Q: The target is the BEACH-type PH domain of human protein FAN.

Target sequence: NISEKLHMECKAEMVTPLVTNPGHVCITDTNLYFQPLNGYPKPVVQITLQDVRRIYKRRHGLMPLGLEVFCTEDDLCSDIYLKFYEPQDRDDLYFYIA

Starting antibody Fv: VH: QVQLQESGPGLVKPSETLSLTCTVSGFSVSDYDLHWVRQAPGKGLEWLGVILEDGSTIYNTPFTSRLTISVDTSKNQFSLKLSSVTAADTAVYYCARANPSILDHWGQGTLVTVSS VL: EIVLTQSPDFQSVTPKEKVTITCRASQSVLIFLHWYQQKPDQSPKLLIKHINTLQSGIPSRFSGSGSGTDFTLTINSLEAEDAATYYCQQNIGYPYTFGQGTKLEIK

Backbone model:
Amino acid sequence: NISEKLHMECKAEMVTPLVTNPGHVCITDTNLYFQPLNGYPKPVVQITLQDVRRIYKRRHGLMPLGLEVFCTEDDLCSDIYLKFYEPQDRDDLYFYIA
Amino acid sequence: QVQLQESGPGLVKPSETLSLTCTVSGFSVSDYDLHWVRQAPGKGLEWLGVILEDGSTIYNTPFTSRLTISVDTSKNQFSLKLSSVTAADTAVYYCARANPSILDHWGQGTLVTVSS
Amino acid sequence: EIVLTQSPDFQSVTPKEKVTITCRASQSVLIFLHWYQQKPDQSPKLLIKHINTLQSGIPSRFSGSGSGTDFTLTINSLEAEDAATYYCQQNIGYPYTFGQGTKLEIK
């Protein structure tokens, strides 16, 4: 099995309808990971990059800090909205996925 | 240059409180999660806890009732207090910075001996 | 708590030999497995993060591999300066935990 290679890691928040969860984003050759700071709702949220259908740069509070990731419509992948603290981190992640 | 340095008494009596300070340079204590790890003589590494950027703390289970980690942003320092110590708490204590979640820089460590 | 079990605990090794150290996690840690080197009387130094990413300044003779629960640190041609204790560490969640350590000595 070929080991996964990390491309970048940064701080971000996962935005859901109910809460905003601060944490860390990691992107590798094959996956996007989000580790919530306090482990809620689970220790890690994992999205396989092959399952990403669309990705959009978004404004968050009028700032260019949001990234919306849409997955395939199957049951194994959930859409995710990430809010970054730095525009460059958002843009770097976008380029890795797009 | 990122640097961390532990300081505090090297000898603490049983039942008293072990108190250490980590002084950092090259970064602000307010921008990183800050950890304490210890190592009993001849033994492996034991993670004690972390103070997160938002000021909240997470402690390893055996220490939840005895451990306090705090930060002093004005002095660019963070601290460890471990109450009710016994000989089992004799160890080298390390402070470390997470970037953002991996302990990439460590202090040199300070030996604290718990003895009457 | 996620327990990391290293093997072997101790190894005496001839220079230039290939050294393999294993780390097994009690449950999957995904990519969140890191390796540290601790030379005598020194603090730990981060060698490898996320299974296989070498830290700046670490010689290329060090490499990491694995996935999920089974991980390996490899030193392809051991140098005398590599005598140290090696620890794996997971940070998939709190508490962070370390393996018990593997001590390498030079014959």

A: Every structure and every effect on binding here comes from a computational prediction, so each is a plausible guess and none is a measurement.

Q: With each chain numbered sequentially, H: and L: marking the antibody's heavy and light chains, and target residues unprefixed, what is the net effect of L:His50Asn?

A: No net effect on binding is predicted, so the starting design stays. In CDR-L2, histidine and the smaller asparagine both rest against target Leu6. The heavy chain picks up contacts with His24, Asn38 and Gly39, to no apparent advantage.

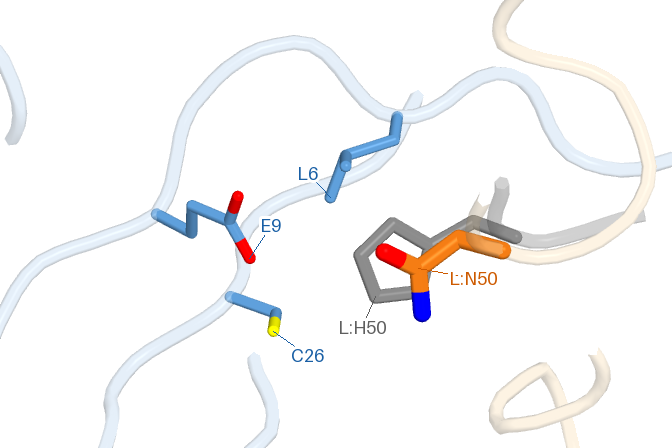
L:His50Asn, with the old side chain in gray, the new one in orange, and target Leu6, Glu9 and Cys26 in blue. These views use one predicted model apiece and draw its polar contacts as dashes; the description keeps to bonds found in a majority of the models.

Q: How would you rate L:Leu30Tyr together with L:Asn91Tyr?

A: Neutral, most likely, so neither is kept. In the model, the CDR-L1 tyrosine lies against target Tyr33 and Val44, as leucine does. In CDR-L3, L:Tyr91 keeps the backbone hydrogen bond to Gln35 and adds packing and a hydrogen bond with His24. Other contacts come and go, and losses at Leu37 and Glu4 may offset the gains.

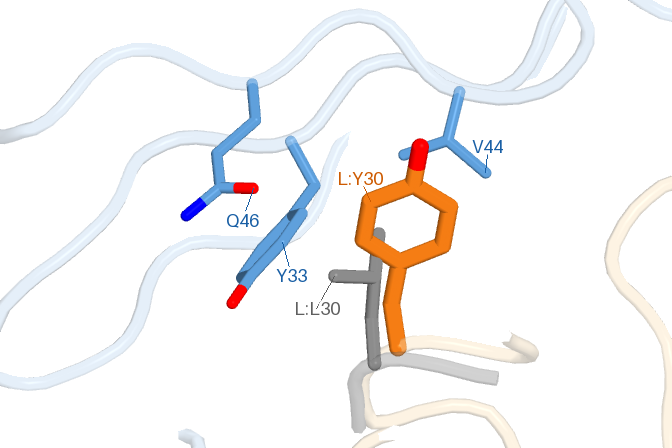
L:Leu30Tyr beside target Tyr33, Val44 and Gln46.

Q: Does the L:Ile92Thr variant gain or lose affinity?

A: Neither; predicted affinity is about the same, and isoleucine stays. Threonine gives up this CDR-L3 position's hydrophobic contact with target Val44 but keeps the backbone hydrogen bond to Gln35. That side-chain contact may be dispensable, or balanced by new ones elsewhere.

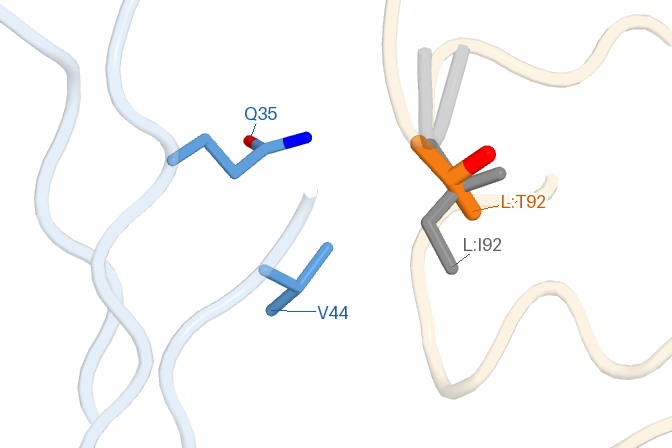
L:Ile92Thr beside target Gln35 and Val44.

Q: What's the binding verdict on H:Ser101Gly?

A: Favorable: binding is predicted to be stronger, making this the best design so far. The CDR-H3 serine only grazes target Glu9, His24 and Gln35, and glycine makes no lasting contact, while L:His50 gains one with Cys26. The contacts offer little explanation. Glycine permits backbone angles that most residues disfavor, so perhaps the loop settles more easily.

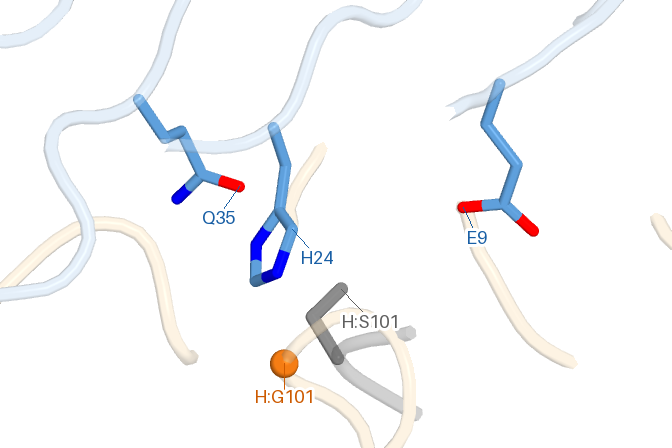
H:Ser101Gly near target Glu9, His24 and Gln35.

Q: With that glycine in place, does L:Asn91Thr make the association less stable?

A: No, modelled stability is about the same, and the mutation is dropped. Both residues make the backbone hydrogen bond to target Gln35, as tyrosine does, which suggests the side chain matters little to that bond. Elsewhere, H:Asn99 comes up against Lys11.

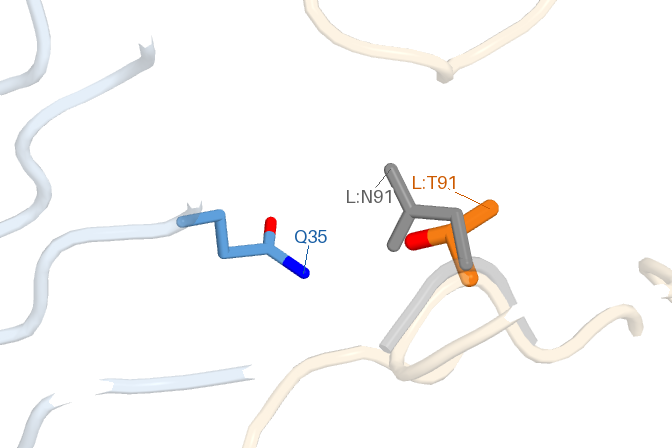
L:Asn91Thr beside target Gln35.

Q: What is the net effect of adding L:Tyr94Asn to the best design so far?

A: None is predicted, so tyrosine remains. In CDR-L3 it brushes target Leu37 and Asn38, whereas asparagine brushes Gly39, so there seems little to gain or lose. The backbone hydrogen bond between H:Asp31 and Lys11 also disappears without evident cost.

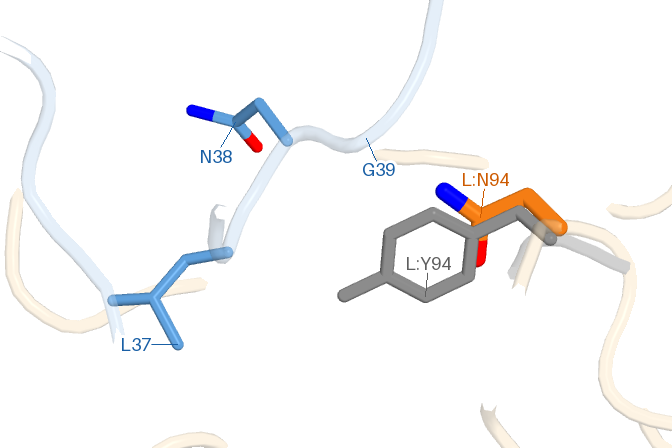
L:Tyr94Asn near target Leu37, Asn38 and Gly39.

Q: Rate the step that combines H:Pro100Leu and L:Tyr96Trp.

A: Beneficial, by the prediction, and both are carried into the new best design so far. In the preceding design, the CDR-H3 proline rests only against target His24. Leucine spreads across Glu9, Cys10, Lys11 and His24, all in strands. Its longer, branched side chain can plausibly cover the nonpolar parts of these largely polar residues.

Neither tyrosine nor tryptophan holds a target contact from the CDR-L3 position. That makes leucine the more visible explanation, but the mutations arrive together, so neither can take the credit alone.

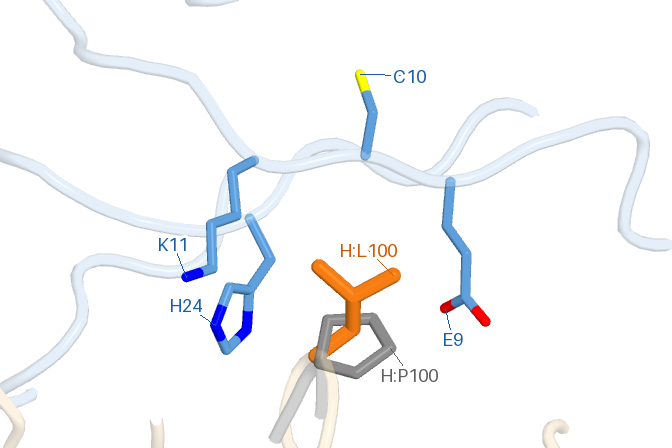
H:Pro100Leu beside target Glu9, Cys10, Lys11 and His24.

Q: Tell me whether pairing H:Leu52Met with H:Gly101Asn gains or loses affinity.

A: Neither; computed affinity hardly moves, and the pair is set aside. In CDR-H2, leucine sits against target Leu37 and Asn38, while methionine merely skims Leu37. Glycine is at most in light contact with His24, whereas asparagine presses against it and hydrogen-bonds to Gln35. A loss and a gain may cancel, or both may be minor.

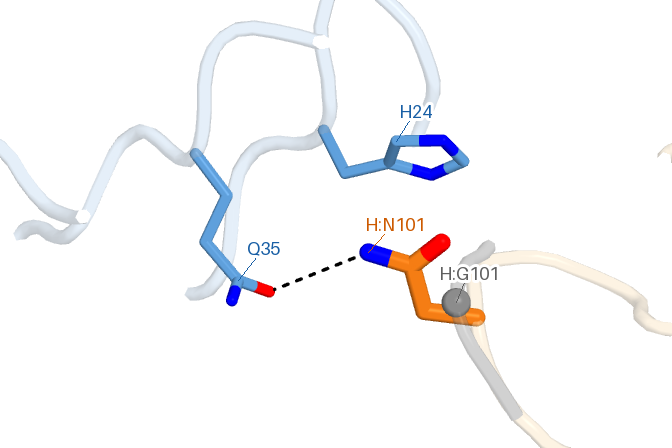
H:Gly101Asn beside target His24 and Gln35.

Q: What's the verdict on H:Asn99Asp?

A: Indifferent: no real change in binding is expected, so asparagine stays. The mutation adds a negative charge to CDR-H3 with almost no change in shape. Neither residue consistently reaches the target, which probably explains the tolerance.

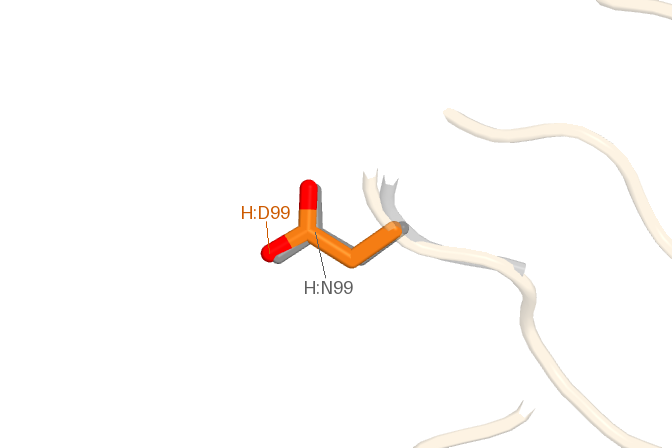
H:Asn99Asp, with no target residue close enough to be drawn.

Q: Do H:Leu52Phe and L:Asn52Ser together make the complex less stable?

A: No, its predicted stability is much the same, and neither is adopted. Phenylalanine covers target Leu37 and Asn38 as leucine does, one hydrophobic group standing in for another. In CDR-L2, asparagine hydrogen-bonds to the backbone of Glu4, while the shorter serine only grazes Glu4 and Lys5. That bond appears expendable, at least in this pairing.

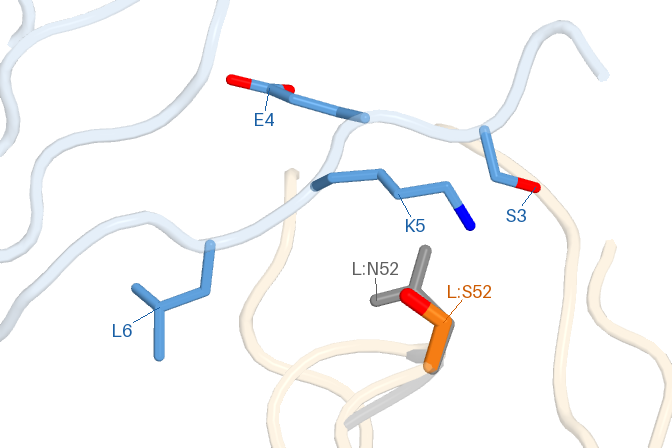
L:Asn52Ser near target Ser3, Glu4, Lys5 and Leu6.

Q: What is the net effect of H:Asp31Met with H:Asp33Arg?

A: No net effect is predicted, so the best design so far stands. Both lie in CDR-H1. Methionine preserves the backbone hydrogen bond to target Lys11, and arginine's long side chain lies against Leu37, which aspartate scarcely reaches. Meanwhile, H:Glu53 loses its salt bridge to Lys11 and L:Ile92 loses contact with Val44, possibly offsetting the added packing.

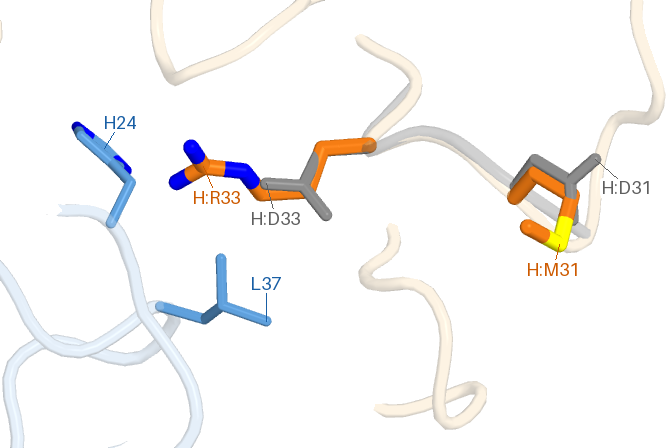
H:Asp31Met and H:Asp33Arg, with target His24 and Leu37.

Q: How does H:Asp33Ser rate as a modification?

A: Slightly beneficial, most likely, and that small predicted gain makes it the best design so far. Serine, like aspartate, has only glancing contact with target Leu37, and the salt bridge from H:Glu53 to Lys11 is lost, so the contacts don't explain the gain. A small neutral group may be easier to shield from water than a carboxylate.

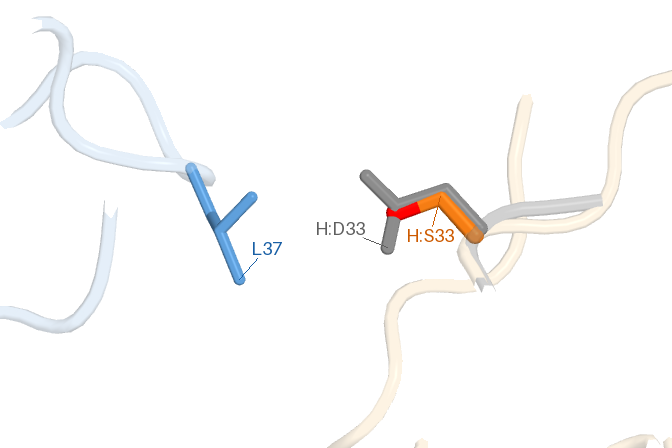
H:Asp33Ser near target Leu37.

Q: Does a variant with L:His50Asn and L:Ile92Phe gain or lose affinity?

A: Neither; modelled affinity is essentially unchanged, and both are left out. Asparagine again preserves histidine's contact with target Leu6. Phenylalanine keeps isoleucine's contact with Val44 and extends to Pro43. Taken with the threonine result, this suggests that the amount of packing against this target loop matters little at that position.

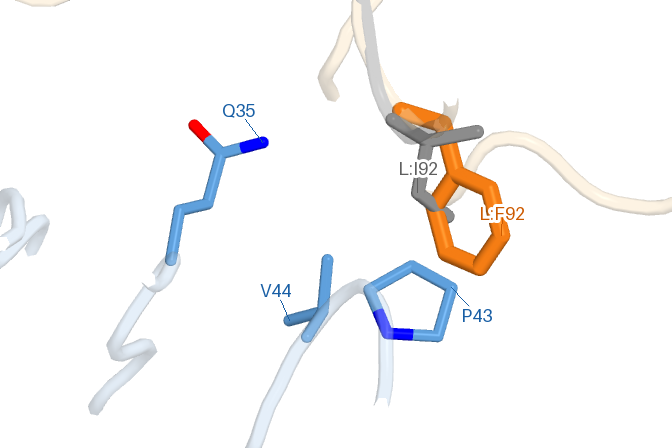
L:Ile92Phe beside target Gln35, Pro43 and Val44.

Q: What's the binding verdict on L:Ile31Met plus L:His50Met?

A: Unfavorable: binding is predicted to weaken, so the pair is discarded. In CDR-L1, isoleucine meets target Glu4, Thr28 and Tyr33, and methionine adds Lys5. L:Met50 keeps Leu6 and adds Cys26, and the H:Glu53 salt bridge to Lys11 returns.

These added contacts don't account for a loss. Methionine is flexible, and fixing two of them in place may cost more than the packing repays, but either mutation could be responsible.

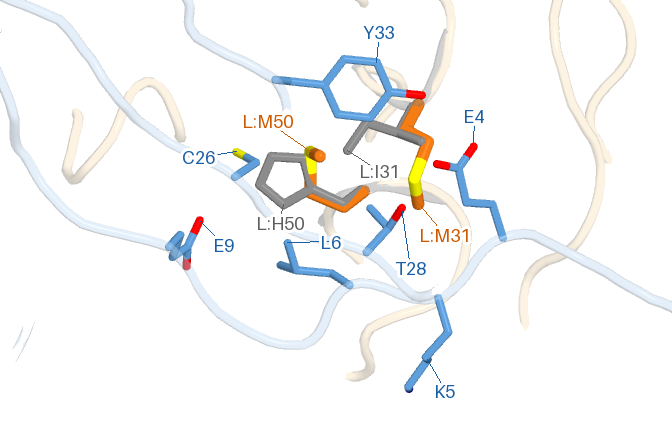
L:Ile31Met and L:His50Met among target Glu4, Lys5, Leu6, Glu9, Cys26, Thr28 and Tyr33.

Q: Does H:Leu100Trp make the association less stable?

A: Yes, it is predicted to become less stable, so leucine stays. Tryptophan still meets target Glu9, Lys11 and His24, and adds a backbone hydrogen bond to His24, but loses leucine's contact with Cys10. The backbone hydrogen bond between H:Asp31 and Lys11 goes too, although L:Ile31 and L:His50 now reach Cys26. The broad, rigid ring probably fits these strands less well and shifts the neighboring loops.

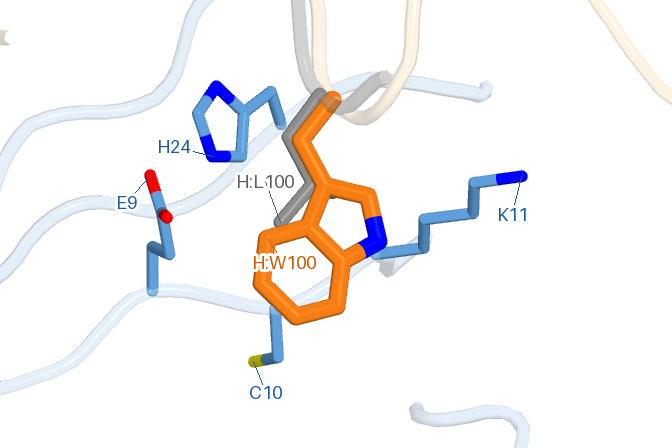
H:Leu100Trp beside target Glu9, Cys10, Lys11 and His24.

Q: What is the net effect of H:Leu52Met on its own?

A: The computed effect is negligible, and leucine is retained. This time methionine keeps both of leucine's contacts, with target Leu37 and Asn38. Polar contacts to Glu9, Lys11 and His24 appear elsewhere, while L:Tyr94 loses its packing against Asn38. This CDR-H2 position seems to accept several sizeable hydrophobic side chains.

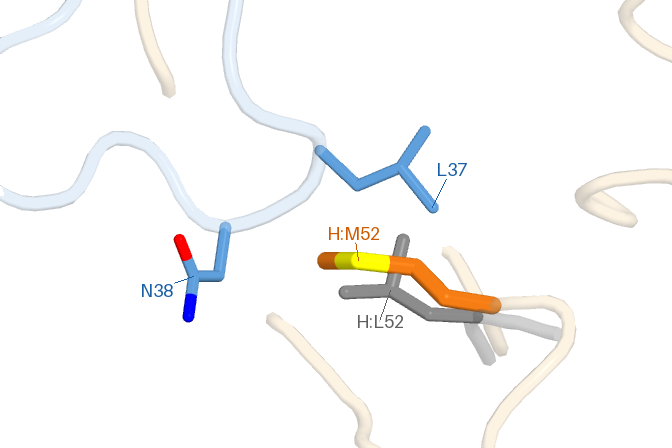
H:Leu52Met beside target Leu37 and Asn38.

Q: How would you rate L:Gly93Trp?

A: Neutral, going by the prediction, so glycine stays. Despite its bulk, tryptophan at this CDR-L3 position only skims target Pro43, just as glycine does, so the ring presumably lies mostly outside the interface. A new hydrogen bond from L:His50 to Glu9 brings no clear benefit.

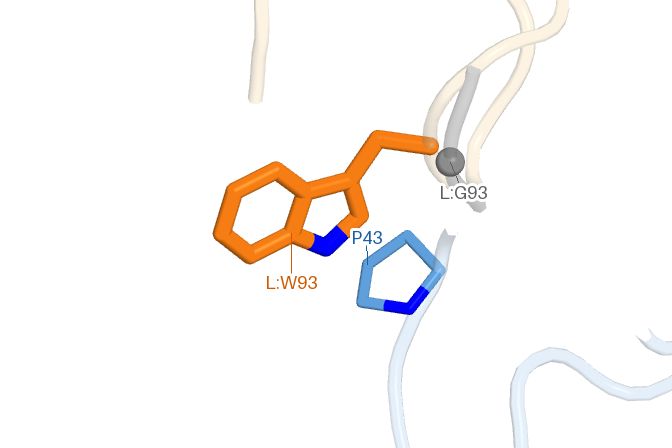
L:Gly93Trp near target Pro43.

Q: Which design comes out best overall?

A: The one carrying H:Asp33Ser, H:Pro100Leu, H:Ser101Gly and L:Tyr96Trp. It is predicted to bind far better than the starting design, and its interface is modelled with confidence.

Its sequence: VH: QVQLQESGPGLVKPSETLSLTCTVSGFSVSDYSLHWVRQAPGKGLEWLGVILEDGSTIYNTPFTSRLTISVDTSKNQFSLKLSSVTAADTAVYYCARANLGILDHWGQGTLVTVSS VL: EIVLTQSPDFQSVTPKEKVTITCRASQSVLIFLHWYQQKPDQSPKLLIKHINTLQSGIPSRFSGSGSGTDFTLTINSLEAEDAATYYCQQNIGYPWTFGQGTKLEIK

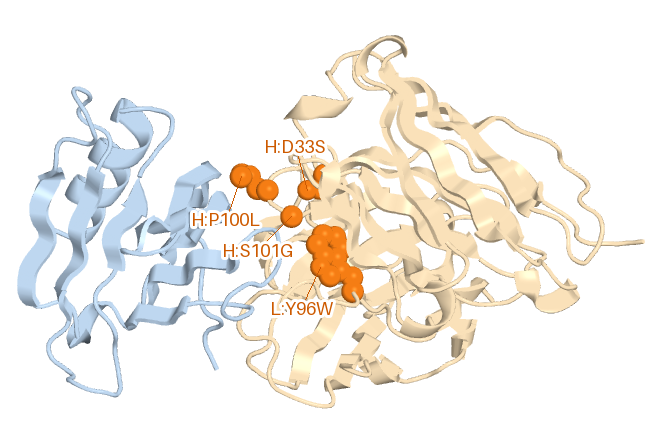
The whole final complex, with the target in pale blue, the binder in pale orange and the side chains that differ from the start as orange spheres.

Q: So what does this target want from a binder?

A: The predictions favor a medium-sized aliphatic side chain over the target's Glu9, Cys10, Lys11 and His24. H:Leu100 fills that role: it does better than tryptophan, and better than proline when accompanied by L:Trp96. Next to it, H:Gly101 is favored over serine, though asparagine is tolerated in a paired step. Near target Leu37, small, neutral H:Ser33 is slightly preferred to aspartate, and hydrophobic H:Leu52 covers Leu37 and Asn38, with methionine or phenylalanine doing about as well.

The light chain supplies a hydrophobic patch. L:Leu30, L:Ile31 and L:Phe32 gather around target Tyr33, L:Ile92 meets Val44, and L:His50 rests on Leu6. Backbone hydrogen bonds join H:Asp31 to Lys11, L:Gly66 to Ser3 and L:Asn91 to Gln35. L:Asn52 and L:Tyr94 bond to the target backbone at Glu4 and Leu37, and L:Lys49 forms a salt bridge with Glu9. Several of these positions accept substitutes, while L:Phe32, L:Lys49 and L:Gly66 are never varied, so their importance is inferred from structure alone.

The predictions argue against tryptophan in place of H:Leu100, and against replacing both L:Ile31 and L:His50 with methionine. They also show no reward for extra bulk at the edge of CDR-L3. What they appear to favor is a well-fitted CDR-H3 on the target's strands, with the light-chain patch kept intact.